User: What surface of DELTA-actitoxin-Aeq1b-like, from Gymnophiona, does this nanobody cover?

Target: MASYIEEIVANTDSGRCVGIEIRNNSKYITLCKPSTYCESGCVFTPPGPTIPPGKKDYCVFTKTPNTACGSVGVLLYRFSNFSLAIMFSNPYDYLLYNINYGLYITDPSIEAGKPLFKSMYYDLAPTSYFQRTEIKRESRALVVTQENLRISATMSSNKKAIIKIDVDDLP

Starting nanobody: EVQLVESGGGLVQAGGSLGLSCSASGLEYRDSVLGWYRQAPGKQREFVARISSSLRANYADTVKGRFTISRDNAKNTVYLQMNSLKPEDTAVYYCSSVNPFGPEYWGQGTLVTVSS

Modelled complex:
Amino acid sequence: MASYIEEIVANTDSGRCVGIEIRNNSKYITLCKPSTYCESGCVFTPPGPTIPPGKKDYCVFTKTPNTACGSVGVLLYRFSNFSLAIMFSNPYDYLLYNINYGLYITDPSIEAGKPLFKSMYYDLAPTSYFQRTEIKRESRALVVTQENLRISATMSSNKKAIIKIDVDDLP
Amino acid sequence: EVQLVESGGGLVQAGGSLGLSCSASGLEYRDSVLGWYRQAPGKQREFVARISSSLRANYADTVKGRFTISRDNAKNTVYLQMNSLKPEDTAVYYCSSVNPFGPEYWGQGTLVTVSS
Repeated sequence: MASYIEEIVANTDSGRCVGIEIRNNSKYITLCKPSTYCESGCVFTPPGPTIPPGKKDYCVFTKTPNTACGSVGVLLYRFSNFSLAIMFSNPYDYLLYNINYGLYITDPSIEAGKPLFKSMYYDLAPTSYFQRTEIKRESRALVVTQENLRISATMSSNKKAIIKIDVDDLP
Repeated sequence: EVQLVESGGGLVQAGGSLGLSCSASGLEYRDSVLGWYRQAPGKQREFVARISSSLRANYADTVKGRFTISRDNAKNTVYLQMNSLKPEDTAVYYCSSVNPFGPEYWGQGTLVTVSS
């Protein structure tokens, strides 16, 4: 069996982590020029520089070692004249906060940083190109669209959480 | 920088009442939770009460019905009204601030002594 995000995340020695797997099922676009922002925690396995048509890749974020903190941030990829932003929050204290994630297709000038994280976590209202949800009992799928693309995701709800993203062409 | 400053501690007789307050400055996140913990001599710090920015409160079983936590969001101040105090409530009381991301922040503590 090829190395998959589930095995990699399970073997990550961290009390809070988020693995992100992106499957690019498009025939036309390449995801490129990744960037990351960590509101809390750090990058453990960085995103690869490109995800060409028909390929998949992954990255892993963890909490800061030996701290009482979460794994929280944003992953950005560029494609065509857009950016795909993935916001994630695997919090430290599950009694107070739920796991949270979001998908955002936006303009190519956007930067992975605190303003983008805060807008995705707190401020942006849902649209066809931005969706966010808390994970309570069951994972909720998110779906965003722009022009001829559909980007969908699910997220598991545990200390070693996994976001699985599919990029698909619309008919 | 988050800073938490407690006040209101002191000596009180069993059965009495005491109000604590905590001024929080530098809170960056609107969904931060403020709370109170306490530590008696020779014991681990334990949860007392917490209150969300939407004013939902939770209490440790040992203080339910006797303690009331409240919060003024405009002043970023959290209060703990302690009634029907028992000698077992003697401890250093710490204010805390938690956000979904970490880390936790703590005040320096204020001593409450309940005499029999």

Expert: With each chain numbered sequentially, it covers the target's helical stretch from K114 to D123, strand residues including E39 and V72, and loops around G70 and Y97. All structures and outcomes here come from comparing computed models, not from measurements.

User: The binder's Y29 hydrogen-bonds to target E39 and K114, D31 bonds to target Y97 and Y122, and E104 sits near target D93. Do Y29->F, D31->N and E104->K weaken the interaction?

Expert: Yes, the predicted interaction is far weaker, with no reliable pose. Losing the Y29 hydroxyl or the D31 charge may be responsible.

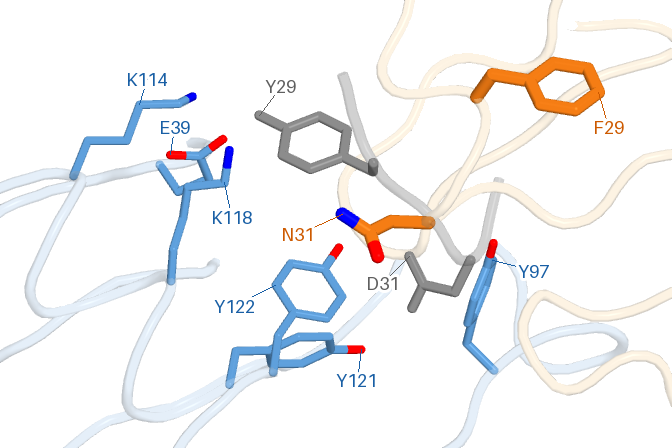
D31->N and Y29->F near target E39, K114 and Y122, with old side chains gray, new ones orange and target residues blue. The close-ups each come from a single predicted structure, whose polar contacts are dashed; the description keeps to bonds found in a majority of the models.

User: Would S32->N, V98->R and N99->P make the binder better? S32 and N99 graze target Y97, while V98 rests against target L96 and bonds to Y97 through its backbone.

Expert: Probably not; it looks far worse and finds no dependable placement. Proline may distort the binder's CDR3 loop, or arginine may crowd it.

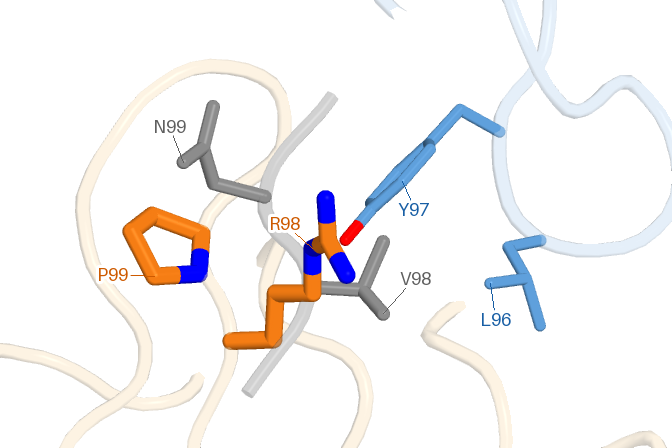
V98->R and N99->P beside target L96 and Y97.

User: The binder's V33 contacts target L96 and Y97, and P100 lies against target Y97 and Y121. Does V33->F with P100->R represent an improvement in binding?

Expert: No, a large predicted regression. The pose becomes uncertain, perhaps because these larger side chains lack room against the target loop.

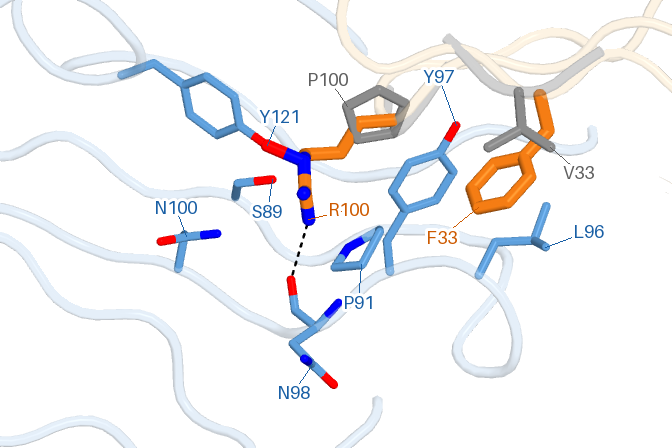
P100->R and V33->F around target L96, Y97 and Y121.

User: Do G102->Q and E104->R strengthen the binder's hold? G102 skims target S40, A68 and C69, and E104 faces the like charge of target D93.

Expert: Yes, modelled binding strengthens, and this design becomes the baseline. Q102 brushes target A68 and C69, and R104 just reaches D93. Relieving charge repulsion could explain the gain, which comes despite lost hydrogen bonds to the target backbone at G70 and Y122.

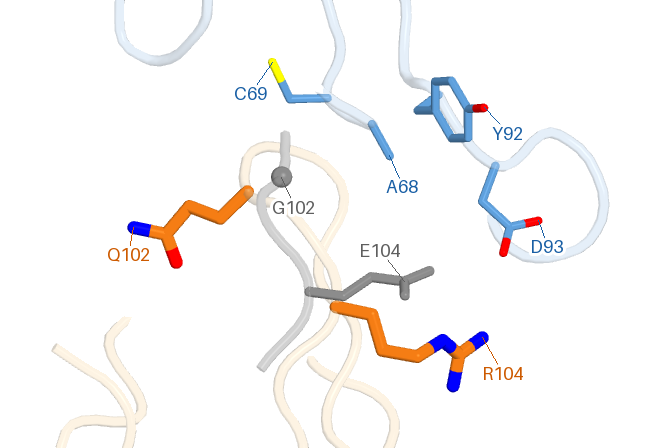
G102->Q and E104->R near target A68, C69 and D93.

User: The binder's E28 forms salt bridges with target K114 and K118, D31 bonds to target Y97, Y121 and Y122, and P100 leans on Y97. Would a design with E28->L, D31->S and P100->L be preferred over the baseline?

Expert: No, the baseline is expected to bind far better. No trustworthy pose emerges, plausibly because two acidic anchors and a loop-stiffening proline go at once.

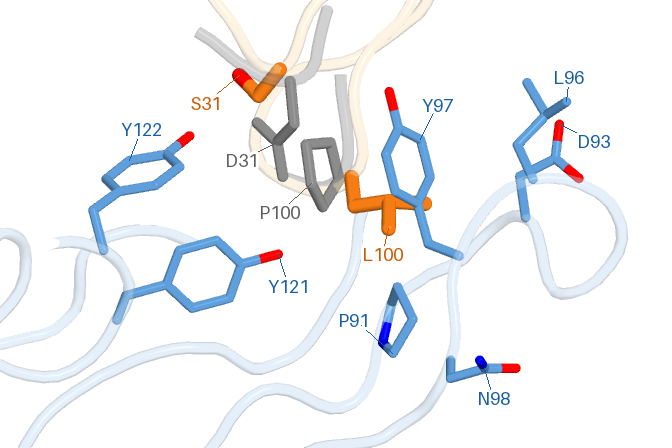
P100->L and D31->S laid onto the earlier pose, near target Y97, Y121 and Y122.

User: Do S32->N and S52->R weaken the interaction? The binder's S32 only grazes target Y97, and S52 has no lasting contact.

Expert: No, the computed interaction tightens, so both join the baseline. N32 still only grazes Y97, while R52 hydrogen-bonds to the backbone of target L96. Arginine's longer reach is a likely reason, though neither change is isolated.

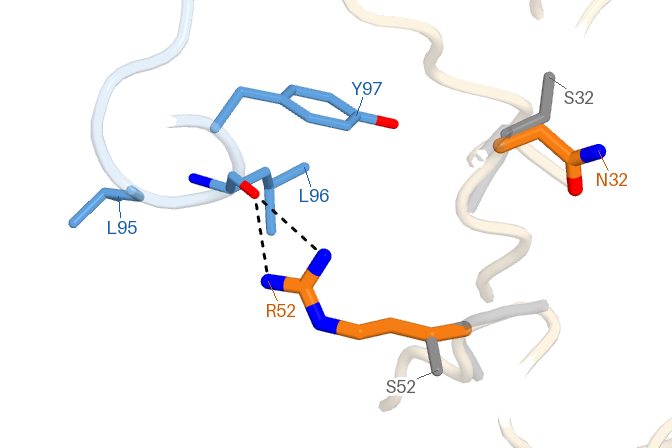
S52->R and S32->N beside target L95, L96 and Y97.

User: In this baseline, P103 sits against target C69 and R104 forms a salt bridge with target D93. Would P103->S and R104->Q make the binder better?

Expert: Probably not; it looks worse. S103 makes a backbone-to-backbone hydrogen bond with target A68, but Q104 finds no regular partner. The new bond apparently cannot repay the lost charge pair and proline packing.

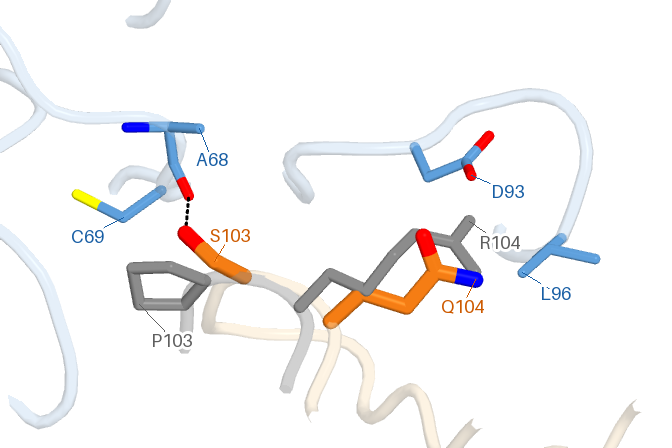
P103->S and R104->Q near target A68, C69 and D93.

User: The binder's R30 contacts target Y122 and pairs with D123, F101 nestles among target E39, V72, F117 and Y121, and P103 meets target C69. Are R30->L, F101->Y and P103->I an improvement?

Expert: No, the prediction is a severe regression, without a settled pose. The pocket around the binder's F101 may not accept a hydroxyl, and losing the salt bridge could also hurt.

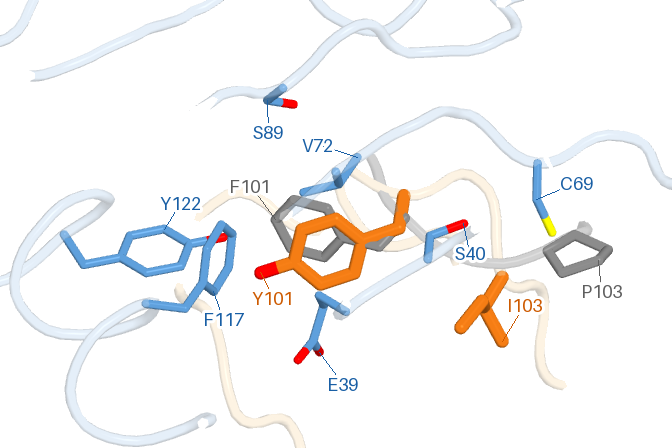
F101->Y and P103->I among target E39, C69, V72 and F117.

User: Do Y29->N, R52->K and N99->H strengthen the binder's hold? Y29 bonds to target E39 and K114, R52 bonds to target L96, and N99 brushes target Y97.

Expert: No, predicted binding gets much weaker, and the new contacts cannot be read reliably. Asparagine is probably too short to replace tyrosine's bonds and packing, though the other changes may contribute.

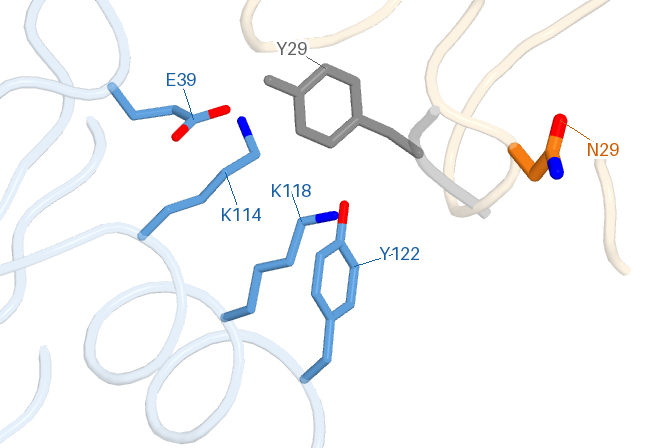
Y29->N near target E39, K114, K118 and Y122.

User: Would a design with R52->F, R56->S and Q102->E be preferred? The binder's R52 bonds to target L96, R56 has no stable contact, and Q102 skims target A68.

Expert: No, the baseline is predicted to bind better. F52 lies against L96, S56 stays unengaged, and E102 lightly meets A68 and C69. Packing may be a poor substitute for arginine's hydrogen bond, or the more negative charge may matter.

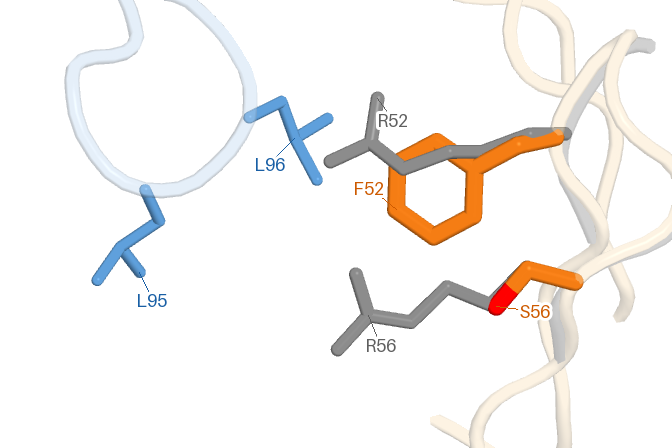
R52->F and R56->S beside target L95 and L96.

User: The binder's E28 pairs with target K114 and K118, while Y29 bonds to target E39 and K114. Do E28->V and Y29->F weaken the interaction?

Expert: Yes, sharply in the prediction, leaving no convincing pose. Both replacements are nonpolar, which probably suits this charged patch badly.

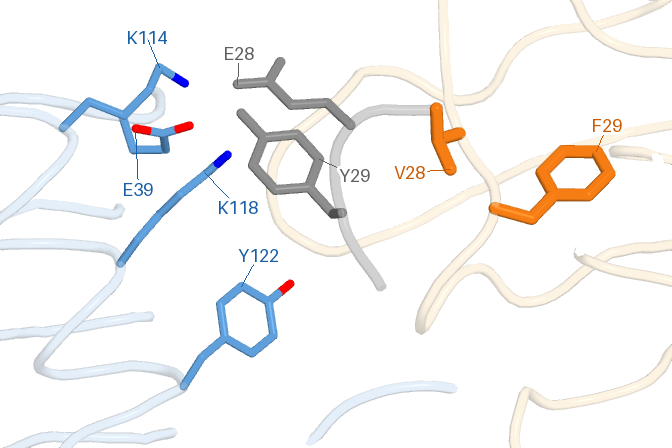
Y29->F and E28->V laid onto the earlier pose, near target E39, K114 and K118.

User: Would Y29->F with V33->I make the binder better? Y29 has those same bonds, and V33 rests on target L96.

Expert: Probably not; it looks far worse. F29 loses steady contact, and the binder's D31 loses its bond to target Y122. I33 touches target L96 and Y97, and the binder's V98 and F101 gain packing too. This suggests that extra packing cannot replace the Y29 hydroxyl, although isoleucine may share the blame.

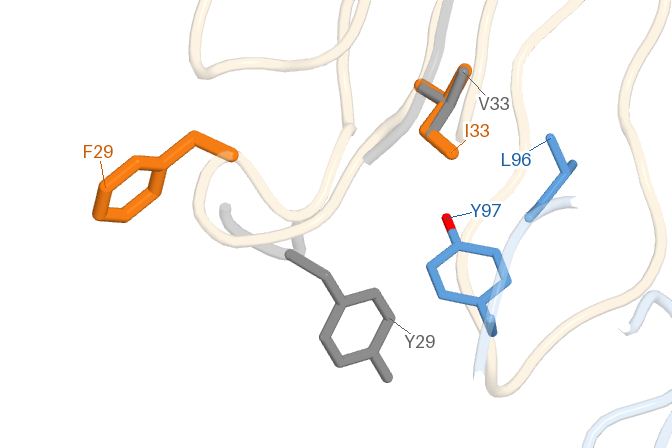
Y29->F and V33->I with target L96 and Y97, the old binder laid onto the new pose.

User: The binder's Q102 grazes target A68, and R104 pairs with target D93. Does Q102->G with R104->I represent an improvement?

Expert: No, a modelled regression. G102 skims target A68 and C69, and the binder's F101 regains its backbone bond with target G70, but I104 holds nothing consistently. As with glutamine there, losing the positive charge is the likely cost.

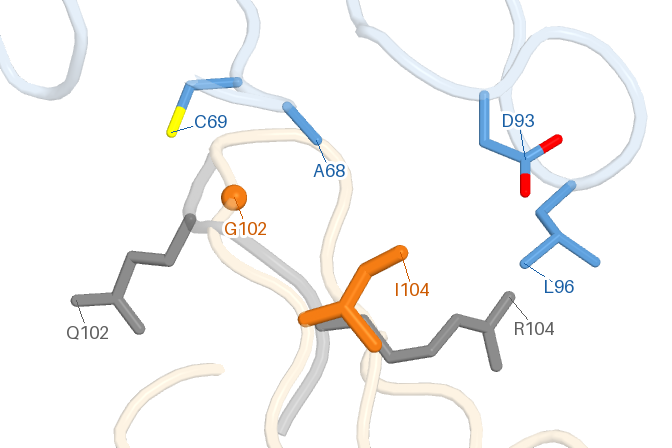
Q102->G and R104->I near target A68, C69 and D93.

User: Do A57->T, N58->E and V98->K strengthen the binder's hold? A57 and N58 have no persistent contacts, while V98 touches target L96 and bonds to Y97 through its backbone.

Expert: Yes, predicted binding strengthens, and all three enter the baseline. K98 keeps valine's contacts, and T57 and E58 remain unengaged, so the contacts do not explain the gain.

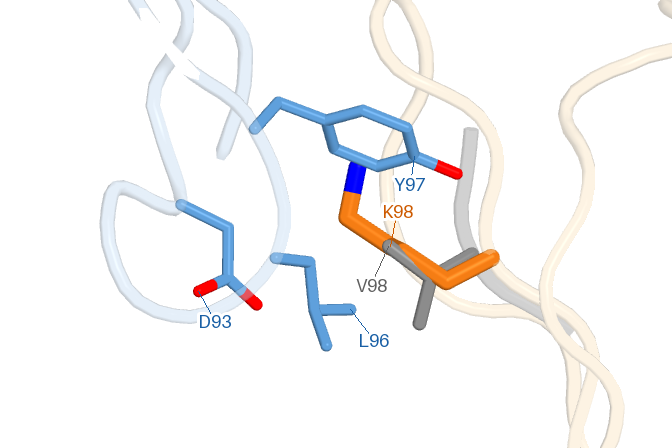
V98->K beside target D93, L96 and Y97.

User: The binder's E28 still pairs with target K114 and K118, and Y29 lies against target E39, K118 and Y122. Would a design with E28->S and Y29->L be preferred?

Expert: No, the baseline is expected to bind far better. The placement becomes unreliable, probably because serine cannot form the salt bridges and leucine lacks tyrosine's ring and hydroxyl.

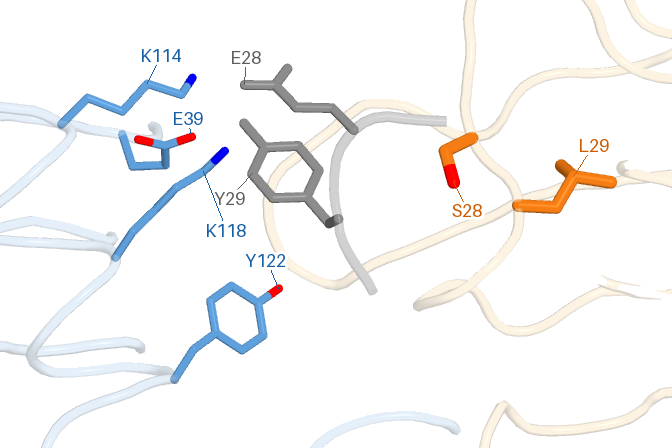
Y29->L and E28->S laid onto the earlier pose, near target E39, K114 and K118.

User: Which design is best overall?

Expert: The one carrying S32->N, S52->R, A57->T, N58->E, V98->K, G102->Q and E104->R. It is predicted to bind far better than the start, with a confidently modelled interface.

Its sequence: EVQLVESGGGLVQAGGSLGLSCSASGLEYRDNVLGWYRQAPGKQREFVARIRSSLRTEYADTVKGRFTISRDNAKNTVYLQMNSLKPEDTAVYYCSSKNPFQPRYWGQGTLVTVSS

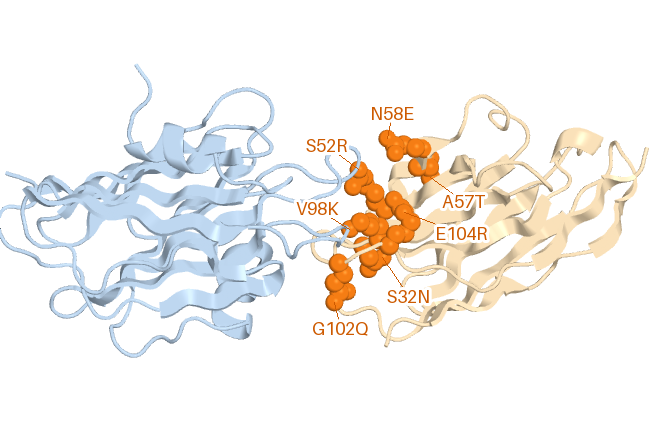
The whole final complex, with the target pale blue, the binder pale orange and changed side chains as orange spheres.

User: What does this target want from a binder?

Expert: The predictions favor a polar CDR1 against the target's helical stretch: an acid at 28 for K114 and K118, tyrosine at 29 for E39 and K114, arginine at 30 for D123, and aspartate at 31 for Y121 and Y122. In CDR3, they favor proline at 100 against target Y97 and phenylalanine at 101 among target V72, F117 and Y121.

Along the target loop from D93 to Y97, they favor long, basic side chains: arginine at 52 for the L96 backbone, lysine at 98 against L96, and arginine at 104 for D93.

They disfavor stripping CDR1's polar groups, replacing either of those two arginines, or disturbing binder positions 99 to 101. Every design that replaces Y29 fares far worse, even with phenylalanine. Because the changes come in groups, each single-position preference remains an inference.